# Side-chain swaps in a minibinder against a Salegentibacter DUF4142 protein

Target, a DUF4142 domain-containing protein from Salegentibacter: MKKPVFIIVILLFWACKEKSQTEDTNGRQLDSITLNQPIETTNEEVILLPEARKHAINWLAYIAAQNEVDQLRNYNLQQTIESSSPISQVMESLSTSIPDSLSSNAVRARANVLTTKAKVLEQLSHRRQLDANAITEVAREIPEEFNNFKIQLNELFLKTLEDFEEELDEFKAERDTISIDSLPEA

Starting minibinder, 68 residues: MMTPEPKRERRRYLGFFAPRLMRNALDTAEDPPESMDEEGVAAEVDHNLKRAGELLRQLEKELAEAAQ

Predicted complex (target, then binder):
Amino acid sequence: MKKPVFIIVILLFWACKEKSQTEDTNGRQLDSITLNQPIETTNEEVILLPEARKHAINWLAYIAAQNEVDQLRNYNLQQTIESSSPISQVMESLSTSIPDSLSSNAVRARANVLTTKAKVLEQLSHRRQLDANAITEVAREIPEEFNNFKIQLNELFLKTLEDFEEELDEFKAERDTISIDSLPEA
Amino acid sequence: MMTPEPKRERRRYLGFFAPRLMRNALDTAEDPPESMDEEGVAAEVDHNLKRAGELLRQLEKELAEAAQ
């Protein structure tokens, strides 16, 4: 049984959808030029030192959060909007799955701030009228707040200046043995 | 490892690290997460400021000894 009558109905529905799409694109300001603008986040990155990393290596939400932040640093506005839900989900998972060995008031505070900003990013990215400046502003804050979060993770395991210097030296040795020549110089 | 680069990089990192602990405390005090009560805010601020002070005092002592 063929459905030729539904073809005509689909075409009429498609025309209505086109008008609705025009109304939904009230943000002509968010055309290809605006959507292709890079977010331009900070390139400064706090390293997670070896002792803190030992406790985070099996923390899947942390690994996912680092990956999302690494990608976000290179996004344009369109990619940021498209990734806003995954980013929000990962950051919420991060804040609700902190291992006991890493759980402190300060670590939870930074995780909660990070999750709140990711939720704001997601909310702004799913509005019918997109505010490119508001989205860009909160997106830039997420890598900075992730740096603040890593500061608190590192603090848990630093007792003295000697401990800090030892951790930094160990980090440099690990990087040299892995040997990725495509790493950017900071 | 003994190179001049590690000492300079350590000082740069501490100059970044200790102020960031203070900033985290100030940010929490100014705009606490909804999940954090006043006692939790006070605890984080006290912890971070005390910890940052310990790191900076230790750095100051090391620099004074190196200057002899």

The site is mostly helical. It combines a hydrophobic surface, including target Ile151, Leu158, Leu161 and Phe164, with polar residues such as Arg110, Asn148 and Glu155. The binder's first helix runs along it, and the second helix adds contacts around target Glu155.

All structures and binding outcomes here are computed, not measured. Each step is built on and compared with the reference, the best design so far.

## Step 1: Arg20→Val, Thr28→Tyr and Ala43→Leu

Binder Arg20 hydrogen-bonds to target Asn148 and rests against Ile151. Binder Thr28 hydrogen-bonds to target Arg110, while Ala43 grazes target Asn105. The prediction for these swaps is that binding is sharply down. No reliable pose emerges. Lost hydrogen bonds may contribute, but the swaps cannot be judged separately.

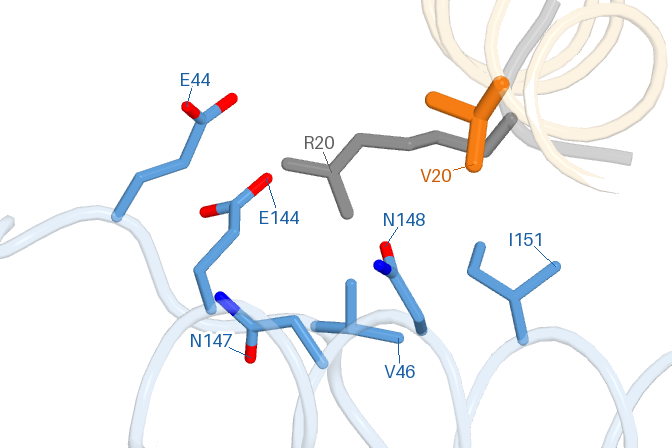
Arg20→Val on the reference pose, with the old side chain gray, the new one orange, and target residues including Asn148 and Ile151 blue. The close-ups each come from a single predicted structure, whose polar contacts are dashed; the text goes by what most predictions agree on, which may be fewer bonds.

## Step 2: Arg51→Tyr

From the binder's second helix, Arg51 forms a salt bridge with target Glu155 and a hydrogen bond to the Leu158 backbone. If tyrosine is introduced, binding is expected to weaken greatly. The binder's placement becomes uncertain, plausibly because a neutral ring cannot replace arginine's charge and flexible reach.

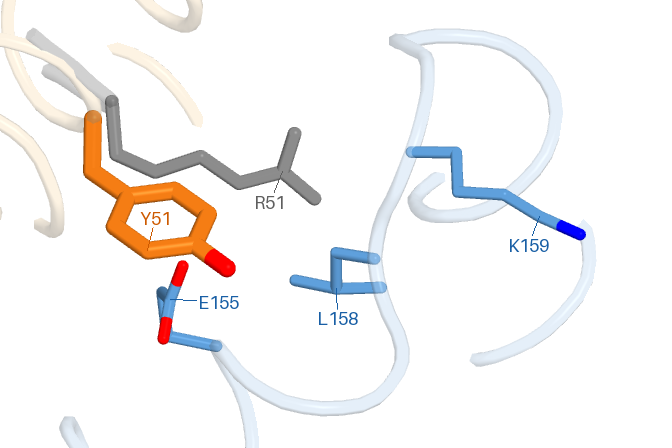
Arg51→Tyr on the reference pose, with target Glu155, Leu158 and Lys159.

## Step 3: Arg20→Pro

Binder Arg20 meets target Asn148 and Ile151 from within the first helix. With proline there, the binder ends up with far worse predicted binding. The complex has no dependable pose. Proline removes the long, hydrogen-bonding side chain and may also distort the helix.

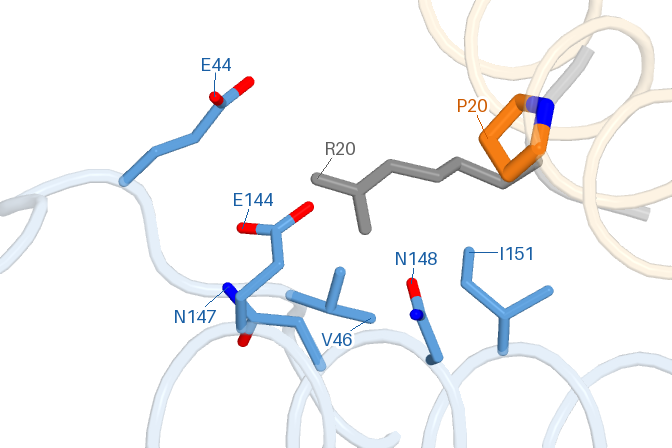
Arg20→Pro on the reference pose, with target Glu144, Asn148 and Ile151.

## Step 4: Phe16→Gln

Phe16, in the binder's first helix, lies against target Val46 and Ile151. The glutamine variant is predicted to be a better binder and becomes the reference. Gln16 hydrogen-bonds to Glu44 in a target loop, and binder Arg20 gains contact with target Val46. This partly polar edge may accommodate a flexible side chain more easily than a bulky ring.

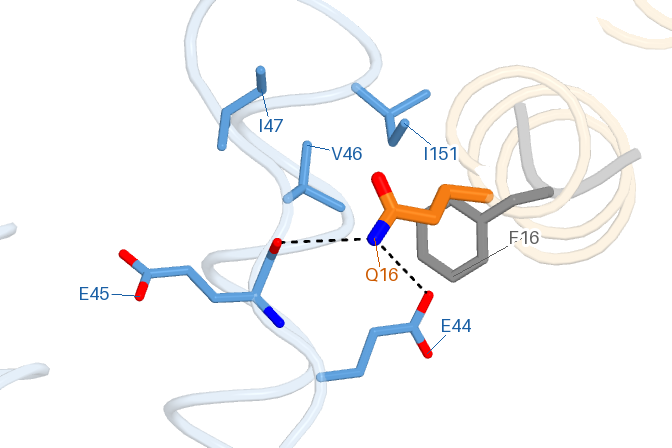
Phe16→Gln with target Glu44, Val46 and Ile151.

## Step 5: Leu21→Arg

Leu21, also in the binder's first helix, sits against target Ile151 and Glu155. Carrying arginine, the design is predicted to be much weaker than the reference. No trustworthy pose results. Despite the nearby acid, this spot probably needs a compact hydrophobic side chain.

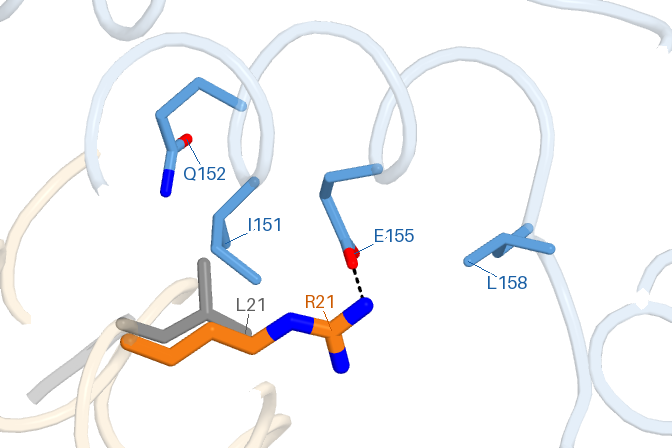
Leu21→Arg with target Ile151, Gln152, Glu155 and Leu158.

## Step 6: Glu9→Asp

In the reference, binder Glu9 lies early in the first helix without a lasting target contact. If we introduce aspartate, modelled binding holds steady, and the reference stays. Asp9 forms a salt bridge with target Lys172, which may be too exposed to water to add much.

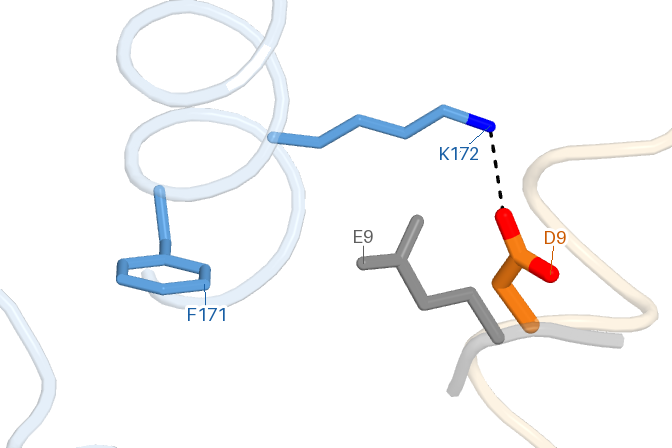
Glu9→Asp with target Phe171 and Lys172.

## Step 7: Met2→Tyr, Leu14→Phe and Met36→His

Binder Leu14 contacts target Leu161 and Phe164. In the binder's loops, Met2 has no consistent partner and Met36 touches target Asn105. The call for this set is that predicted binding is far down. The binder cannot be placed with confidence. A ring at position 14 might crowd the hydrophobic surface, but this step isolates no cause.

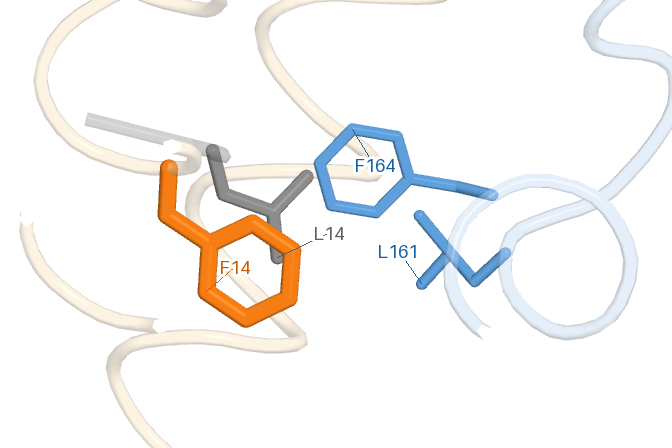
Leu14→Phe with target Leu161 and Phe164.

## Step 8: Met2→Tyr

Met2 sits at the binder's N-terminus with no stable hold on the target. If tyrosine is introduced alone, binding is expected to stay about the same, and the swap is not kept. Tyr2 also finds no partner, although binder Glu9 gains a salt bridge with target Arg175 and binder Leu55 meets target Phe164. The loss in step 7 therefore probably involves Leu14→Phe, Met36→His or both.

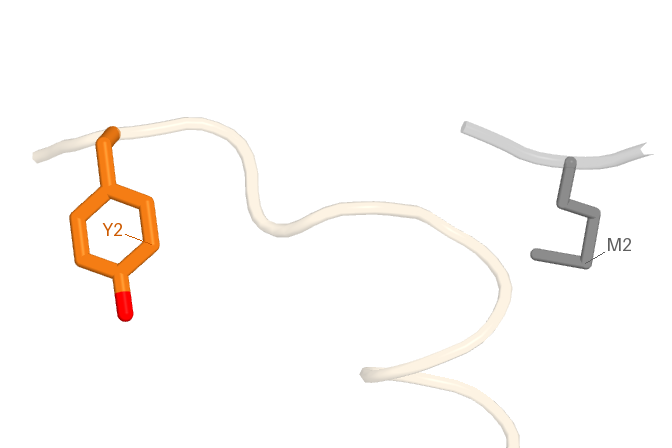
Met2→Tyr with the old binder laid onto the new pose and no target residue close enough to draw.

## Step 9: Met2→Arg, Glu9→Arg and Asp27→Glu

Binder Met2 and Glu9 lack steady contacts, while Asp27 pairs with target Arg110 and lies near the like-charged Glu145. With these swaps, the binder ends up binding worse in the prediction. Arg2 stays free, Glu27 keeps both neighbours, and Arg9 presses against target Lys172. Binder Arg10 shifts its salt bridge from target Glu165 to Asp169. Repulsion at Lys172 is a plausible cause, though not an isolated one.

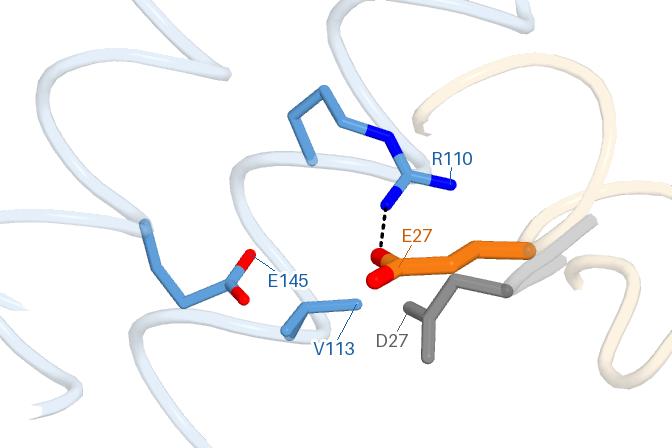
Asp27→Glu with target Arg110, Val113 and Glu145.

## Step 10: Gln16→Leu

Binder Gln16 touches target Glu44 and hydrogen-bonds to it. The leucine variant is predicted to be on par with the reference, so glutamine stays. Leu16 rests against target Glu44 and Val46, and several contacts shift elsewhere. Since leucine's side chain cannot hydrogen-bond, the gain in step 4 may owe more to removing phenylalanine than to adding that bond.

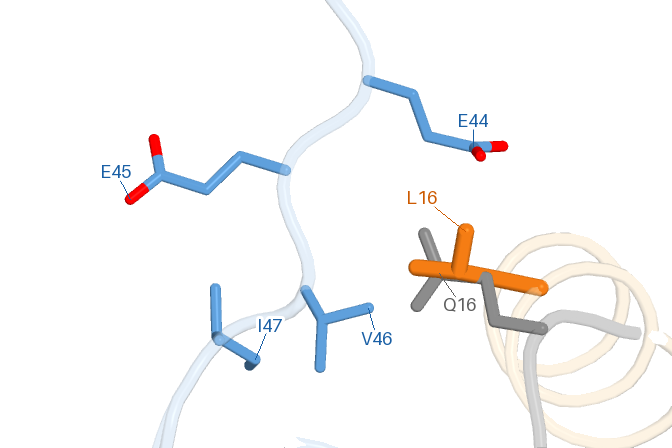
Gln16→Leu with target Glu44, Glu45, Val46 and Ile47.

## Step 11: Tyr13→Asn, Leu14→Pro and Phe17→Tyr

Binder Tyr13, Leu14 and Phe17 all touch target Phe164. Tyr13 also reaches target Ile47 and Leu168, Leu14 reaches Leu161, and Phe17 reaches Leu49, Ile151, Asn154 and Leu158. Carrying these swaps, the binder is predicted to be far weaker than the reference. No convincing pose remains. Lost aromatic packing at 13 or a helix-breaking proline at 14 could explain this, but the individual effects are unresolved.

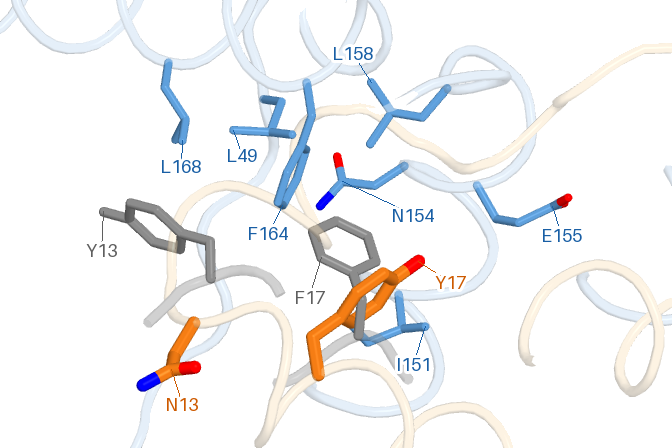
Phe17→Tyr and Tyr13→Asn on the reference pose, with target Ile151, Phe164 and Leu168.

## Step 12: Tyr13→Phe, Phe17→Asp and Asp27→Arg

Binder Tyr13 and Phe17 cover the hydrophobic surface around target Phe164, and binder Asp27 pairs with target Arg110. If we introduce these swaps, we see much looser modelled binding. The pose is too uncertain to assign contacts. A charge buried at 17 and a positive charge facing Arg110 are both possible causes.

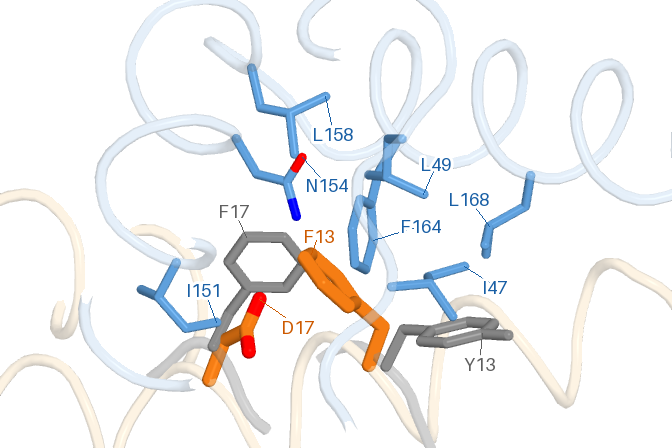
Phe17→Asp and Tyr13→Phe on the reference pose, with target Ile47, Ile151 and Phe164.

## Step 13: Met2→Glu

Binder Met2 makes no persistent target contact. The prediction for glutamate is that binding is flat, leaving the reference unchanged. Binder Glu9 now touches target Lys172, but Glu2 itself remains unengaged, which probably explains the indifference.

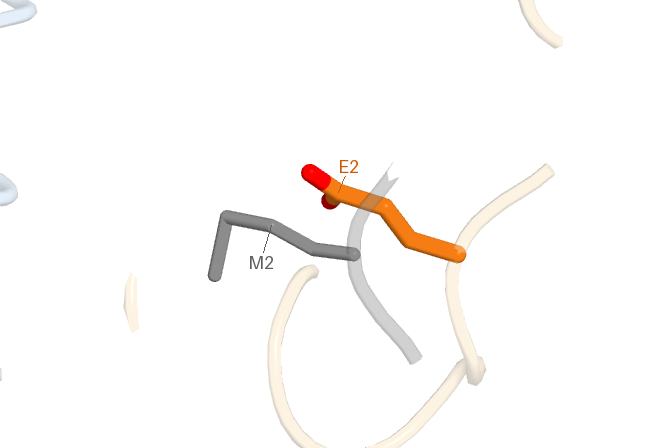
Met2→Glu with the old binder laid onto the new pose and no target residue within drawing range.

## Step 14: Phe17→Tyr

Binder Phe17 sits among target Leu49, Ile151, Asn154, Leu158 and Phe164. If tyrosine is introduced alone, binding is expected to improve, and this variant becomes the reference. Tyr17 keeps all those neighbours except Leu49. Some contacts disappear elsewhere, including the hydrogen bond from binder Asn48 to target Gln152, so the contacts do not explain the gain. The result does suggest that the other swaps drive the loss in step 11.

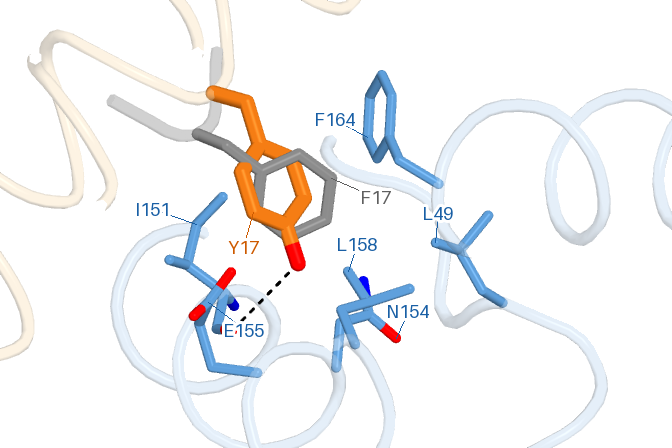
Phe17→Tyr with target Ile151, Asn154, Glu155, Leu158 and Phe164.

## Step 15: Arg10→Pro, Gln16→Leu and Leu55→Tyr

Binder Arg10 forms a salt bridge with target Glu165. Gln16 now hydrogen-bonds to target Glu44 and the Glu45 backbone, and second-helix Leu55 brushes target Leu161. With these swaps, the binder ends up with worse predicted binding.

Pro10 loses the salt bridge, and Leu16 only rests against Glu44. Tyr55 touches target Phe164 and hydrogen-bonds to Glu155, which loses its bond to binder His47. Proline within the helix is a reasonable suspect, given that Leu16 is tolerated in step 10, but Tyr55 may also contribute.

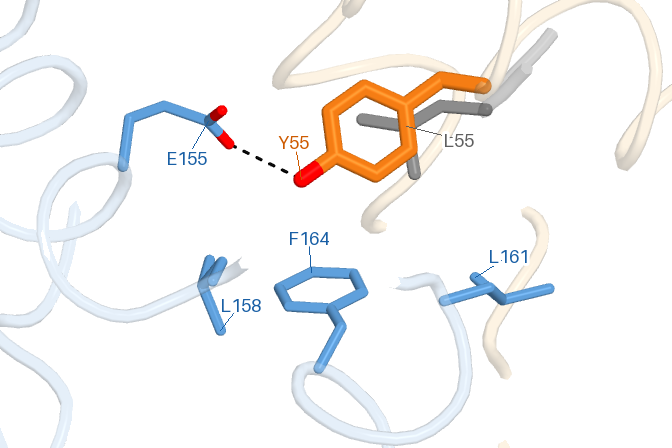
Leu55→Tyr with target Glu155, Leu158, Leu161 and Phe164.

## Step 16: Pro6→Glu, Asp27→Ala and Gly40→Ala

Binder Pro6 skims target Lys172, Asp27 forms a salt bridge with target Arg110, and Gly40 lightly touches target Asn105. This variant is predicted to be a better binder and becomes the reference. Glu6 forms a salt bridge with Lys172, Ala27 only grazes Arg110, and Ala40 remains peripheral. The new charge pair may help, as may alanine's preference for helices, but no single swap can be credited.

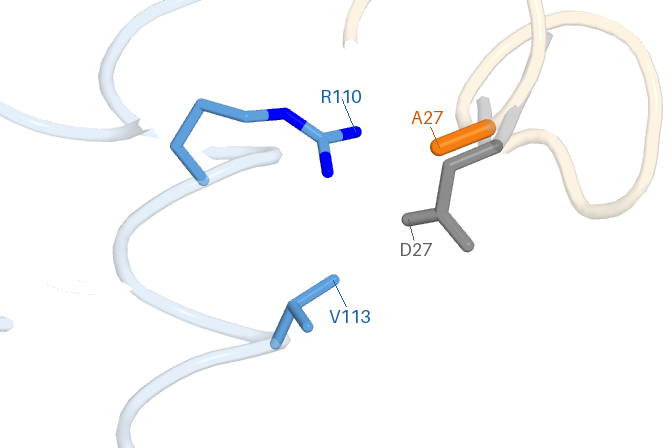
Asp27→Ala with target Arg110 and Val113.

## The design with Pro6→Glu, Phe16→Gln, Phe17→Tyr, Asp27→Ala and Gly40→Ala

The best design overall: MMTPEEKRERRRYLGQYAPRLMRNALATAEDPPESMDEEAVAAEVDHNLKRAGELLRQLEKELAEAAQ

It is predicted to bind far better than the start, with a confidently modelled interface. In this complex, binder Tyr17 hydrogen-bonds to target Glu155, a possible reason for the hydroxyl's benefit, and binder Arg20 forms salt bridges with target Glu44 and Glu144.

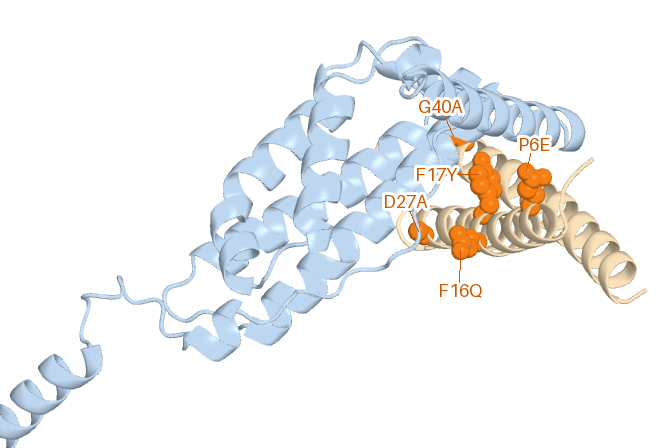
The whole final complex, with the target pale blue, the binder pale orange, and side chains that differ from the start as orange spheres.

## What this target wants from a binder

The predictions favor a helix that lays Tyr13, Leu14, Tyr17 and Leu21 over the hydrophobic surface around target Ile151 and Phe164, with tyrosine preferred to phenylalanine at 17. Beside this core, they favor arginine at binder position 20, facing target Asn148 and nearby acids, and at 51, facing target Glu155. Glutamine or leucine suits position 16 better than phenylalanine.

Acidic side chains at binder positions 6 and 9 complement target Lys172 and Arg175, although the evidence for a benefit comes from combined swaps, as it does for alanine at 27 and 40. Position 2 appears to matter little, and the salt bridge from 27 is dispensable.

The predictions argue most directly against arginine at 21, tyrosine at 51 and proline at 20. Less directly, they discourage other prolines within the first helix, an acid at 17, and positive charges facing target Arg110 or Lys172.